The target, a GreA/GreB family elongation factor from Bradyrhizobium (possibly a single domain): MISDTTAWSSAVRLGCEVKFVEIGTSHLRRGRLVLPDETRTANCISVLSPIGTALLGLGPGQSIRWTERGRERSLAVLEVRASGVSPQT

The starting binder, a nanobody: EVQLQESGGGLVQAGGSLRLSCAASGRTVSDLDTGWFRQAPGKEREFVAEILSSNGATYYADSVKGRFTISRDNAKNTVYLQMNSLKPEDTAVYYCAADTWEEPDKTYWGQGTQVTVSS

This is the structural model for those sequences.
């Protein structure tokens, strides 16, 4: 088995750009995972937000289901771009 | 500018098959993440399937996995959705959609094609 767990591999981590969709919606989003104090634009996603927390550790093709305020939410990760891939600033 | 034109919708009995086509213009489909969304009456538009430009990987909503297949024909600049084992709950308007990392906040949409699955 070939490991793909390098620091910039397929898994979502702080600093990655992620393309994902919320299941059951047309809400397709692209964003960068950041620390809470770095959420400067609509394309930044705090790692402490419910969506940010759900995304951490997922790879392309993976999905997760969680409950938020008594409602079930689901998202699927479509693409991950590690740090050092455009755009970074 | 990207324009998308869907075709192939229609009326089909449960258990049947249809193939939807999405012809793209203005840009080659090999440079676009292209996919399908659908909107059933009274519901929000939802993700169905996507094929990535970067590596050709495909992704499907759980409700369609194993029944639907997305594919791309670069020579015809067209993306297809093969829909097998159709169910009444697949009844919806199906939209082709395209997006790129160069325009991260923009999605190009077609006008939609109706699929009706009778029981």
């Amino acid at each position: 088995m070939i490991s793909d767990t390098t620091a910039w591999s397929s898994a979502v981590r702080l600093g990655c750009e992620v393309k994902f969709v919320e299941i059951g919606t047309s809400h397709l989003r692209r964003g960068r995972l950041v620390l809470p104090d770095e959420t400067r634009t609509a394309n930044c996603i705090s790692v402490l937000s419910p969506i940010g927390t759900a995304l951490l550790g997922l790879g392309p093709g993976q999905s997760i289901r969680w409950t938020e305020r008594g409602r079930e939410r689901s998202l699927a990760v479509l693409e991950v771009r590690a740090s050092g891939v455009s755009p970074q600033t | 500018e990207v324009q998308l034109q869907e075709s192939g919708g229609g009326l089909v009995q449960a258990g049947g098959s249809l193939r939807l086509s999405c012809a793209a213009s203005g840009r080659t489909v090999s440079d676009l993440d292209t996919g399908w969304f659908r909107q059933a009456p009274g519901k929000e538009r939802e993700f169905v399937a996507e094929i990535l430009s970067s590596n050709g990987a495909t992704y499907y909503a759980d409700s369609v996995k194993g029944r639907f297949t997305i594919s791309r024909d670069n020579a015809k600049n067209t993306v297809y959705l093969q829909m097998n084992s159709l169910k009444p709950e697949d009844t919806a308007v199906y939209y082709c959609a395209a997006d790129t990392w160069e325009e991260p906040d923009k999605t190009y949409w077609g006008q939609g094609t109706q699929v009706t699955v009778s029981s």

Both chains are numbered sequentially, without antibody conventions. The site lies mainly on the target's strands, where Lys19 and Arg30 form salt bridges with binder Asp33 (CDR1) and Asp99 (CDR3). Binder Trp101, also in CDR3, lies beside them, while framework Phe47 meets the target's hydrophobic Val21 and Leu78. Every structure and binding effect here is computed rather than measured, however plausible it looks.

Each mutant is built on the incumbent, the best design so far, and compared with it. Changes are always in the binder.

What happens if we change aspartate 99 to serine?

Prediction: Computed binding goes down. The mutant has no reliable placement on the target. Serine cannot make the salt bridges to target Lys19 and Arg30, which this starting arrangement may need.

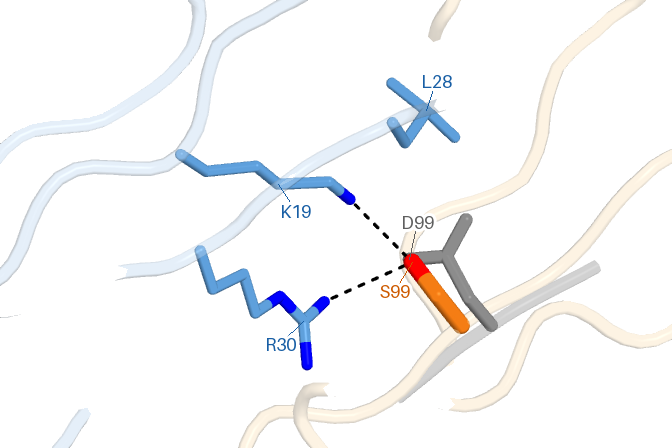
Aspartate 99 to serine near Lys19, Leu28 and Arg30, with the old side chain gray, the new orange and target residues blue. The close-ups each come from a single predicted structure, whose polar contacts are dashed; the text goes by what most predictions agree on, which may be fewer bonds.

What about aspartate 99 to arginine?

Prediction: This scores below the incumbent. Its position is uncertain, but a positive side chain facing target Lys19 and Arg30 would plausibly turn attraction into repulsion.

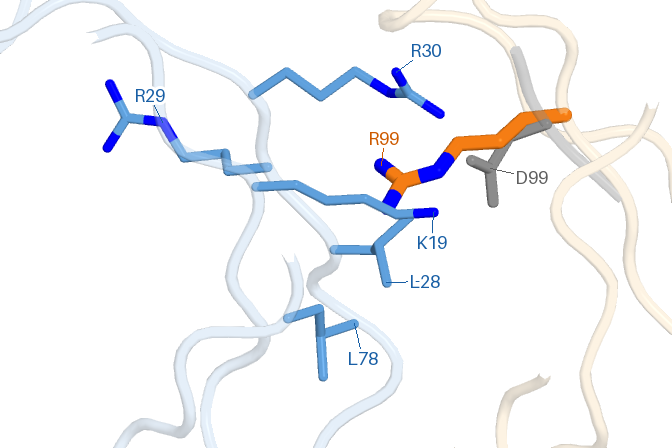
Aspartate 99 to arginine, overlaid on the earlier pose near Lys19 and Arg30.

Suppose we combine threonine 28 to proline, in CDR1, with aspartate 99 to serine?

Prediction: Computed binding falls. Binder Thr28 has no lasting target contact, and as with serine alone, no dependable pose emerges.

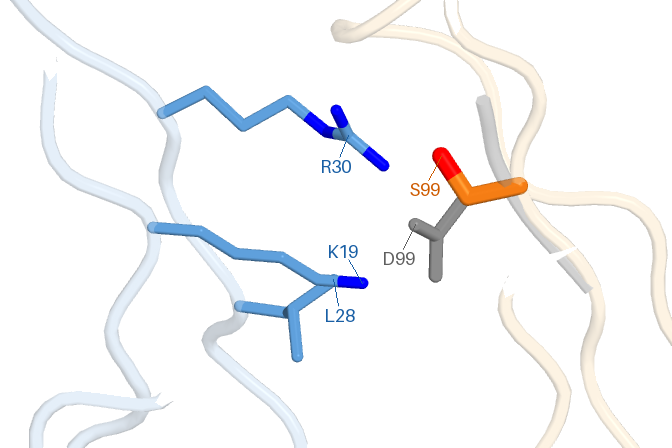
Aspartate 99 to serine, overlaid on the earlier pose near Lys19 and Arg30.

How does leucine 52 to valine, in CDR2, fare?

Prediction: The mutant scores lower. Leu52 rests against target Glu79, and the shorter valine may not reach, though the pose is too uncertain to tell.

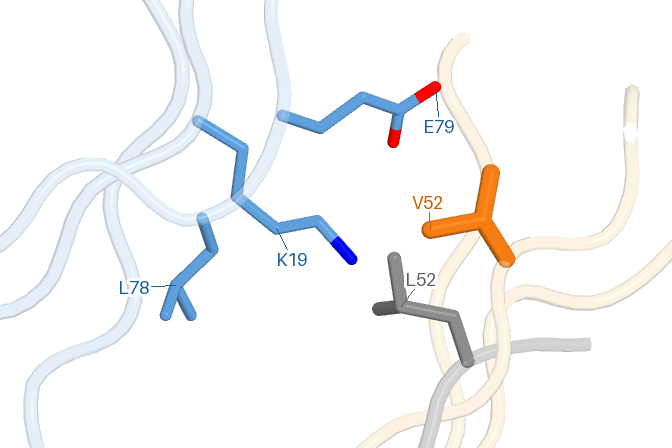
Leucine 52 to valine near Lys19, Leu78 and Glu79.

What follows from tyrosine 59 to leucine, in CDR2, with aspartate 99 to glutamine?

Prediction: Down goes computed binding. Tyr59 lies against target Pro60, Gly61 and Leu78, hydrogen bonding to the Leu78 backbone. Leucine lacks its ring and hydroxyl, and glutamine lacks Asp99's charge. Either could explain the unsettled pose.

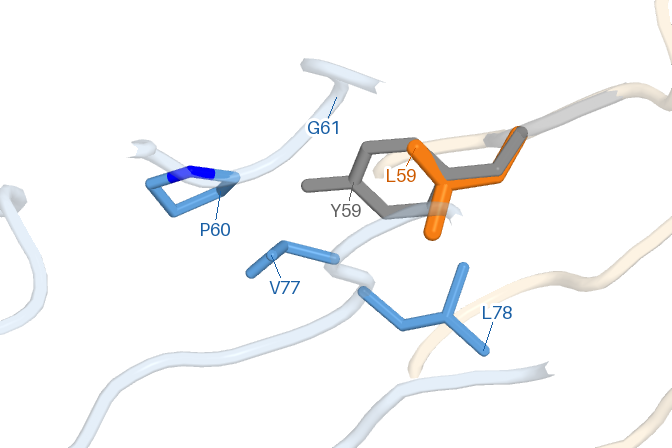
Tyrosine 59 to leucine, overlaid on the earlier pose near Pro60, Gly61 and Leu78.

And aspartate 33 to lysine with aspartate 99 to alanine?

Prediction: The pair scores below the incumbent. Lysine might relieve Asp33's like-charge encounter with target Glu79, but both aspartates' bridges to Lys19 and Arg30 are removed, and no clear binding mode results.

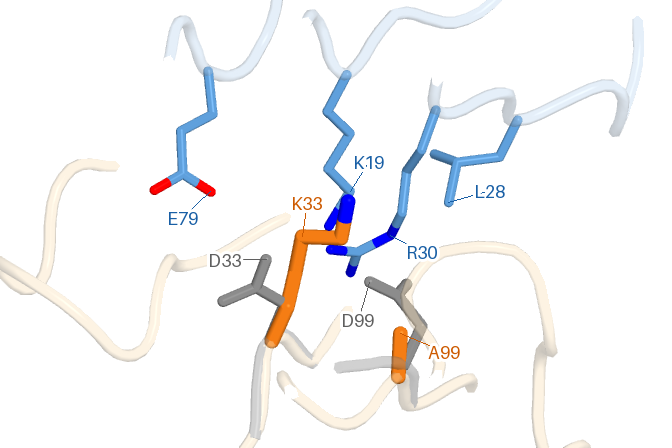
Aspartate 33 to lysine and aspartate 99 to alanine, overlaid on the earlier pose near Lys19, Arg30 and Glu79.

Within CDR3, what do threonine 100 to tryptophan and tryptophan 101 to tyrosine do?

Prediction: Computed binding drops. Thr100's backbone hydrogen bonds to target Arg30. Trp101 spreads across Glu17, Val18, Lys19, Arg30, Glu79 and Arg81, and hydrogen bonds to Glu79. A smaller ring or a bulky neighbour might disturb this, but the new contacts are unresolved.

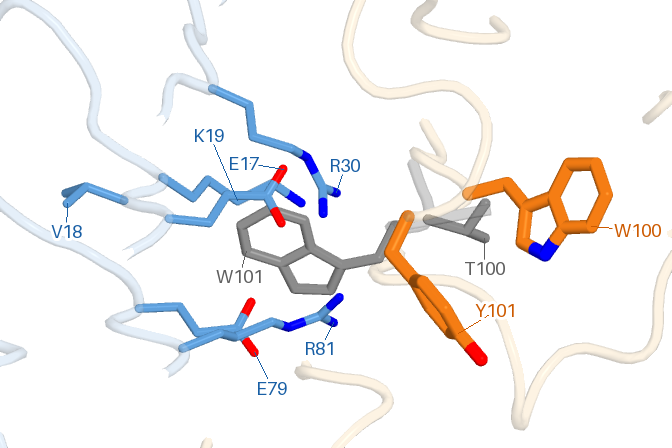
Threonine 100 to tryptophan and tryptophan 101 to tyrosine near Lys19, Arg30 and Glu79.

Where do aspartate 33 to glutamine and tryptophan 101 to glutamate leave us?

Prediction: Below the incumbent, with the placement in doubt. Asp33's salt bridges go, and an acid replaces the broad ring near target Glu17 and Glu79. Both could contribute.

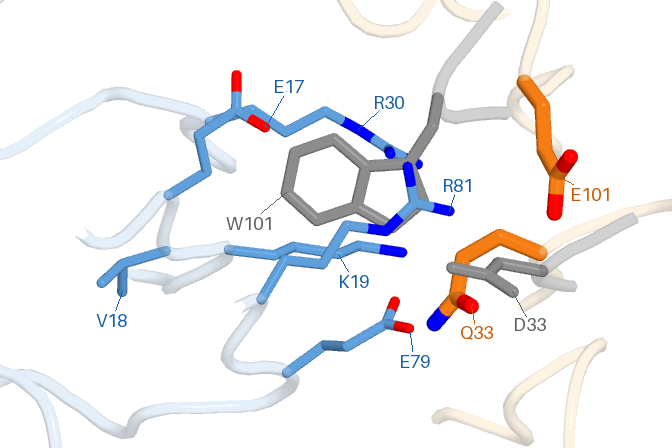
Aspartate 33 to glutamine and tryptophan 101 to glutamate, overlaid on the earlier pose near Glu17, Lys19 and Glu79.

What of tryptophan 101 to proline?

Prediction: Computed binding goes down, and the pose is unreliable. This single change suggests that Trp101 matters in itself: proline covers far less surface, cannot donate a hydrogen bond and constrains the loop.

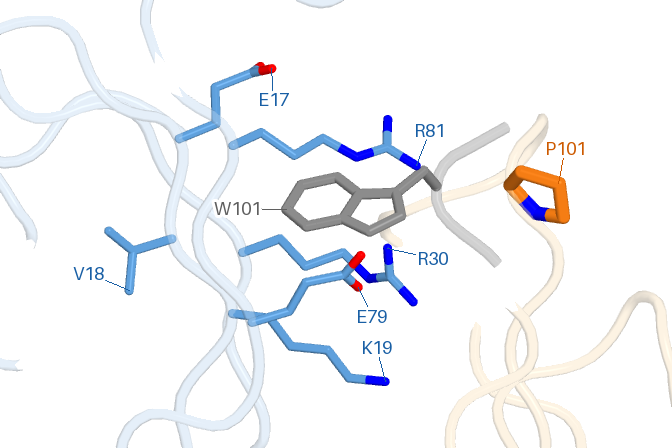
Tryptophan 101 to proline, overlaid on the earlier pose near Lys19, Arg30 and Glu79.

How about aspartate 99 to tyrosine with tryptophan 101 to glutamate?

Prediction: This mutant scores lower and cannot be placed with certainty. Swapping where the acid and the ring sit apparently fails to replace Asp99's bridges and Trp101's packing.

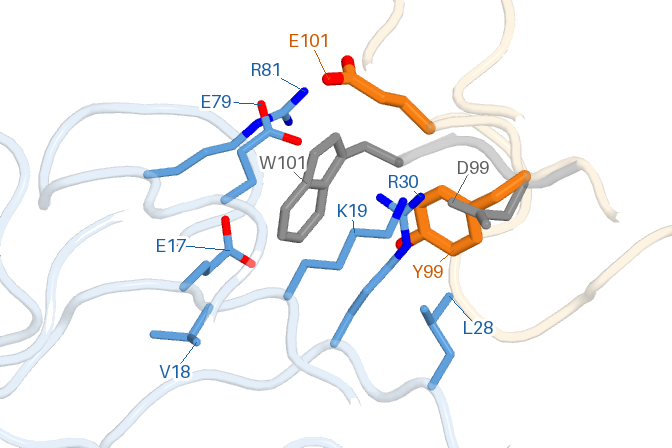
Aspartate 99 to tyrosine and tryptophan 101 to glutamate, overlaid on the earlier pose near Lys19, Arg30 and Glu79.

What if threonine 28 to proline accompanies threonine 107 to methionine, in CDR3?

Prediction: Computed binding goes up, and both changes carry forward. Neither threonine holds a steady contact, nor does Pro28, but Met107 settles against target Leu28, a natural partner for its flexible hydrophobic chain.

The binder also shifts. Its Phe37 moves from target Ser26 to Val21, and its Glu44 meets Ile23 and hydrogen bonds to Ser74. The Asp33 bridge to target Arg30 and the Arg45 backbone bond to target Ser26 disappear. Methionine is a plausible cause, but is not tested alone.

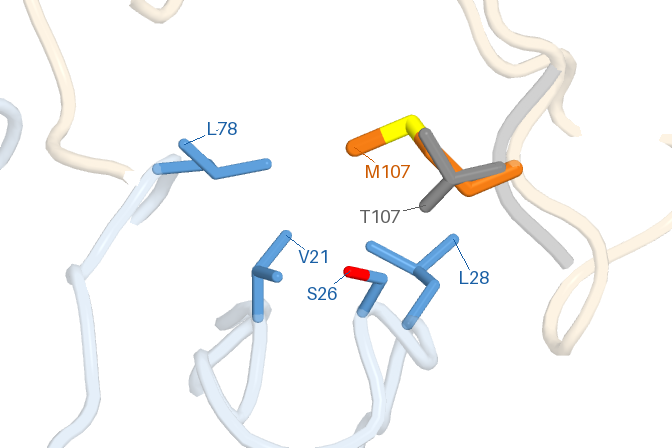
Threonine 107 to methionine near Val21 and Leu28, with the old binder overlaid on the new pose.

On this incumbent, what does aspartate 99 to serine do?

Prediction: It scores above the incumbent and is kept. Serine gives up the bridges to target Lys19 and Arg30, but hydrogen bonds to Lys19 and still contacts Leu28. Binder Trp101 gains contact with target Val18. The same change lowered computed binding earlier, so the shifted interface perhaps depends less on charge here.

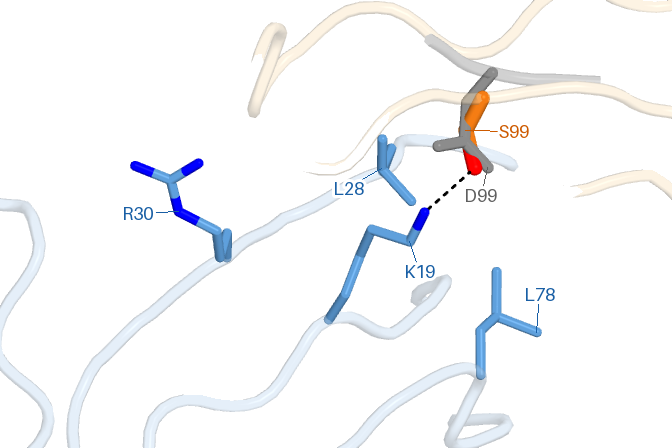
Aspartate 99 to serine near Lys19, Leu28 and Arg30.

What comes of leucine 52 to asparagine with serine 54 to arginine, both in CDR2?

Prediction: Computed binding falls sharply. Asn52 trades packing against target Glu79 for a hydrogen bond. Where Ser54 only grazes Glu79, Arg54 forms a salt bridge, but approaches the positive Arg81. The binder moves, regaining some earlier contacts while Glu44, Phe47 and Glu50 lose target Ile23, Gly61 and Leu78, respectively. The new bonds seemingly cannot repay those costs.

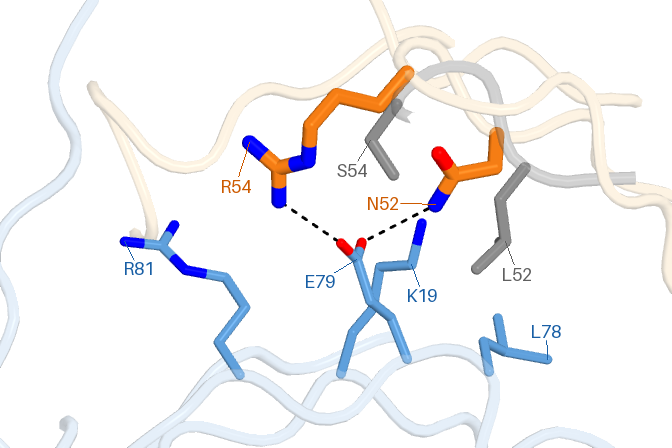
Leucine 52 to asparagine and serine 54 to arginine near Glu79 and Arg81.

And threonine 58 to arginine, in CDR2, with threonine 100 to serine?

Prediction: The pair scores higher and becomes the incumbent. Position 58 has no persistent target contact either way, and position 100 just brushes target Lys19 in both. The contacts do not explain the gain.

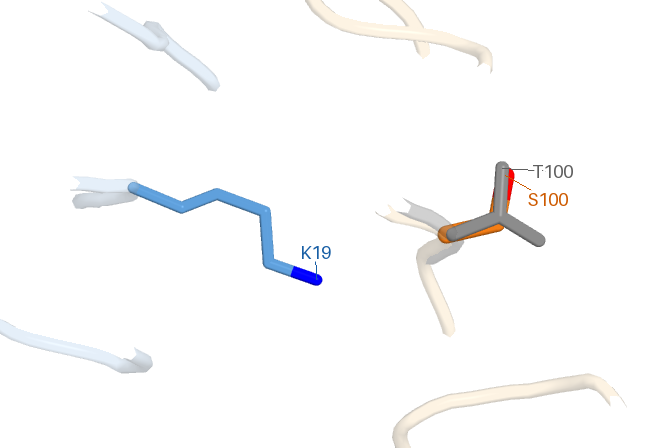
Threonine 100 to serine beside Lys19.

What happens with serine 99 to glycine?

Prediction: This scores far below the incumbent, without a trustworthy pose. Glycine removes the side chain that meets target Lys19 and Leu28, and may also loosen CDR3.

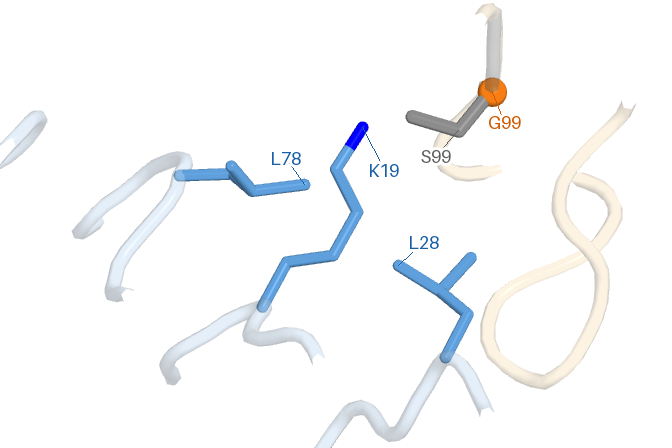
Serine 99 to glycine, overlaid on the earlier pose near Lys19 and Leu28.

Suppose we pair serine 99 to aspartate with aspartate 105 to asparagine, in CDR3?

Prediction: Computed binding drops steeply. Asp99 keeps the contact with target Leu28 and bridges to Lys19. Position 105, already skimming Leu28, now also skims Arg29 and Arg30. Binder Trp101 gains a hydrogen bond to Glu79 but loses Val18, and binder Glu44 loses its bonds to Arg65 and Ser74. This fits a preference for serine in this pose, though the asparagine may contribute.

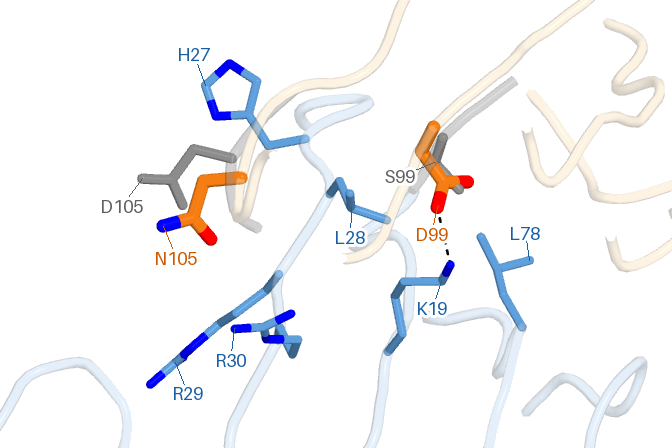
Serine 99 to aspartate and aspartate 105 to asparagine near Lys19, Leu28 and Arg30.

How do leucine 52 to asparagine and tryptophan 101 to phenylalanine fare?

Prediction: They score much lower, and the placement becomes doubtful. Both residues originally lie against target Glu79. A polar replacement and a smaller ring may each weaken that packing.

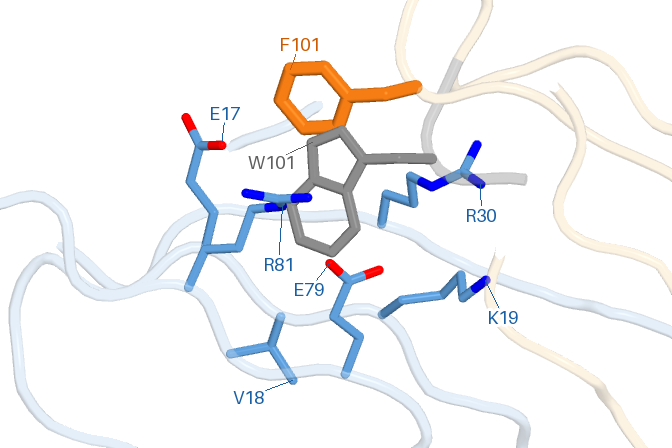
Tryptophan 101 to phenylalanine near Lys19, Arg30 and Glu79.

What about tyrosine 59 to glutamate?

Prediction: Computed binding goes down a long way. Both side chains touch target Pro60, so the contacts alone do not explain it. An aromatic face probably suits proline better than an acid does.

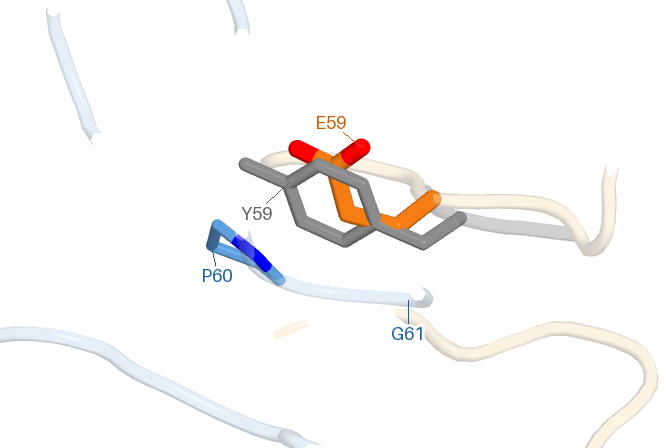
Tyrosine 59 to glutamate near Pro60 and Gly61.

The best design carries Pro28, Arg58, Ser99, Ser100 and Met107. Its computed binding is far above the start's, with a confidently modelled interface.

Its sequence: EVQLQESGGGLVQAGGSLRLSCAASGRPVSDLDTGWFRQAPGKEREFVAEILSSNGARYYADSVKGRFTISRDNAKNTVYLQMNSLKPEDTAVYYCAASSWEEPDKMYWGQGTQVTVSS

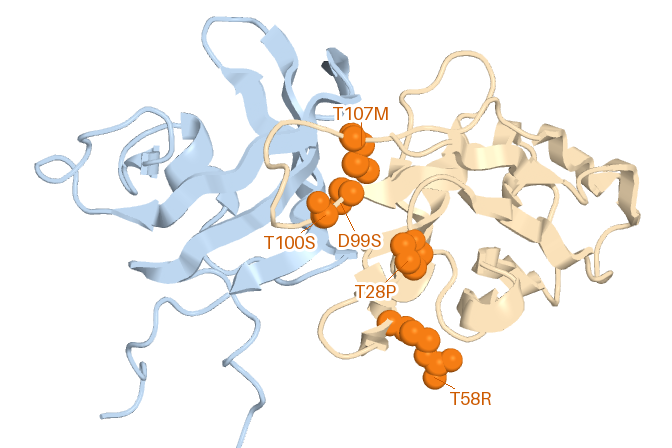
The final complex, target pale blue and binder pale orange, with side chains that differ from the start as orange spheres.

So what does this target want? The predictions favor tryptophan at binder position 101, spanning the charged patch around target Lys19, Arg30 and Glu79, with leucine at 52 against Glu79 and tyrosine at 59 against Pro60. They favor a design in which binder Met107, Phe37 and Phe47 cover target Val21, Ile23, Leu28 and Leu78, while binder Glu44 bonds to Arg65 and Ser74.

Target Lys19 takes a salt bridge from binder Asp33 and a polar partner at 99: aspartate in the starting pose, serine in the shifted one. The predictions argue against glycine or arginine at 99, shrinking residue 52 or 101, placing an acid at 59, and adding salt bridges at the expense of packing.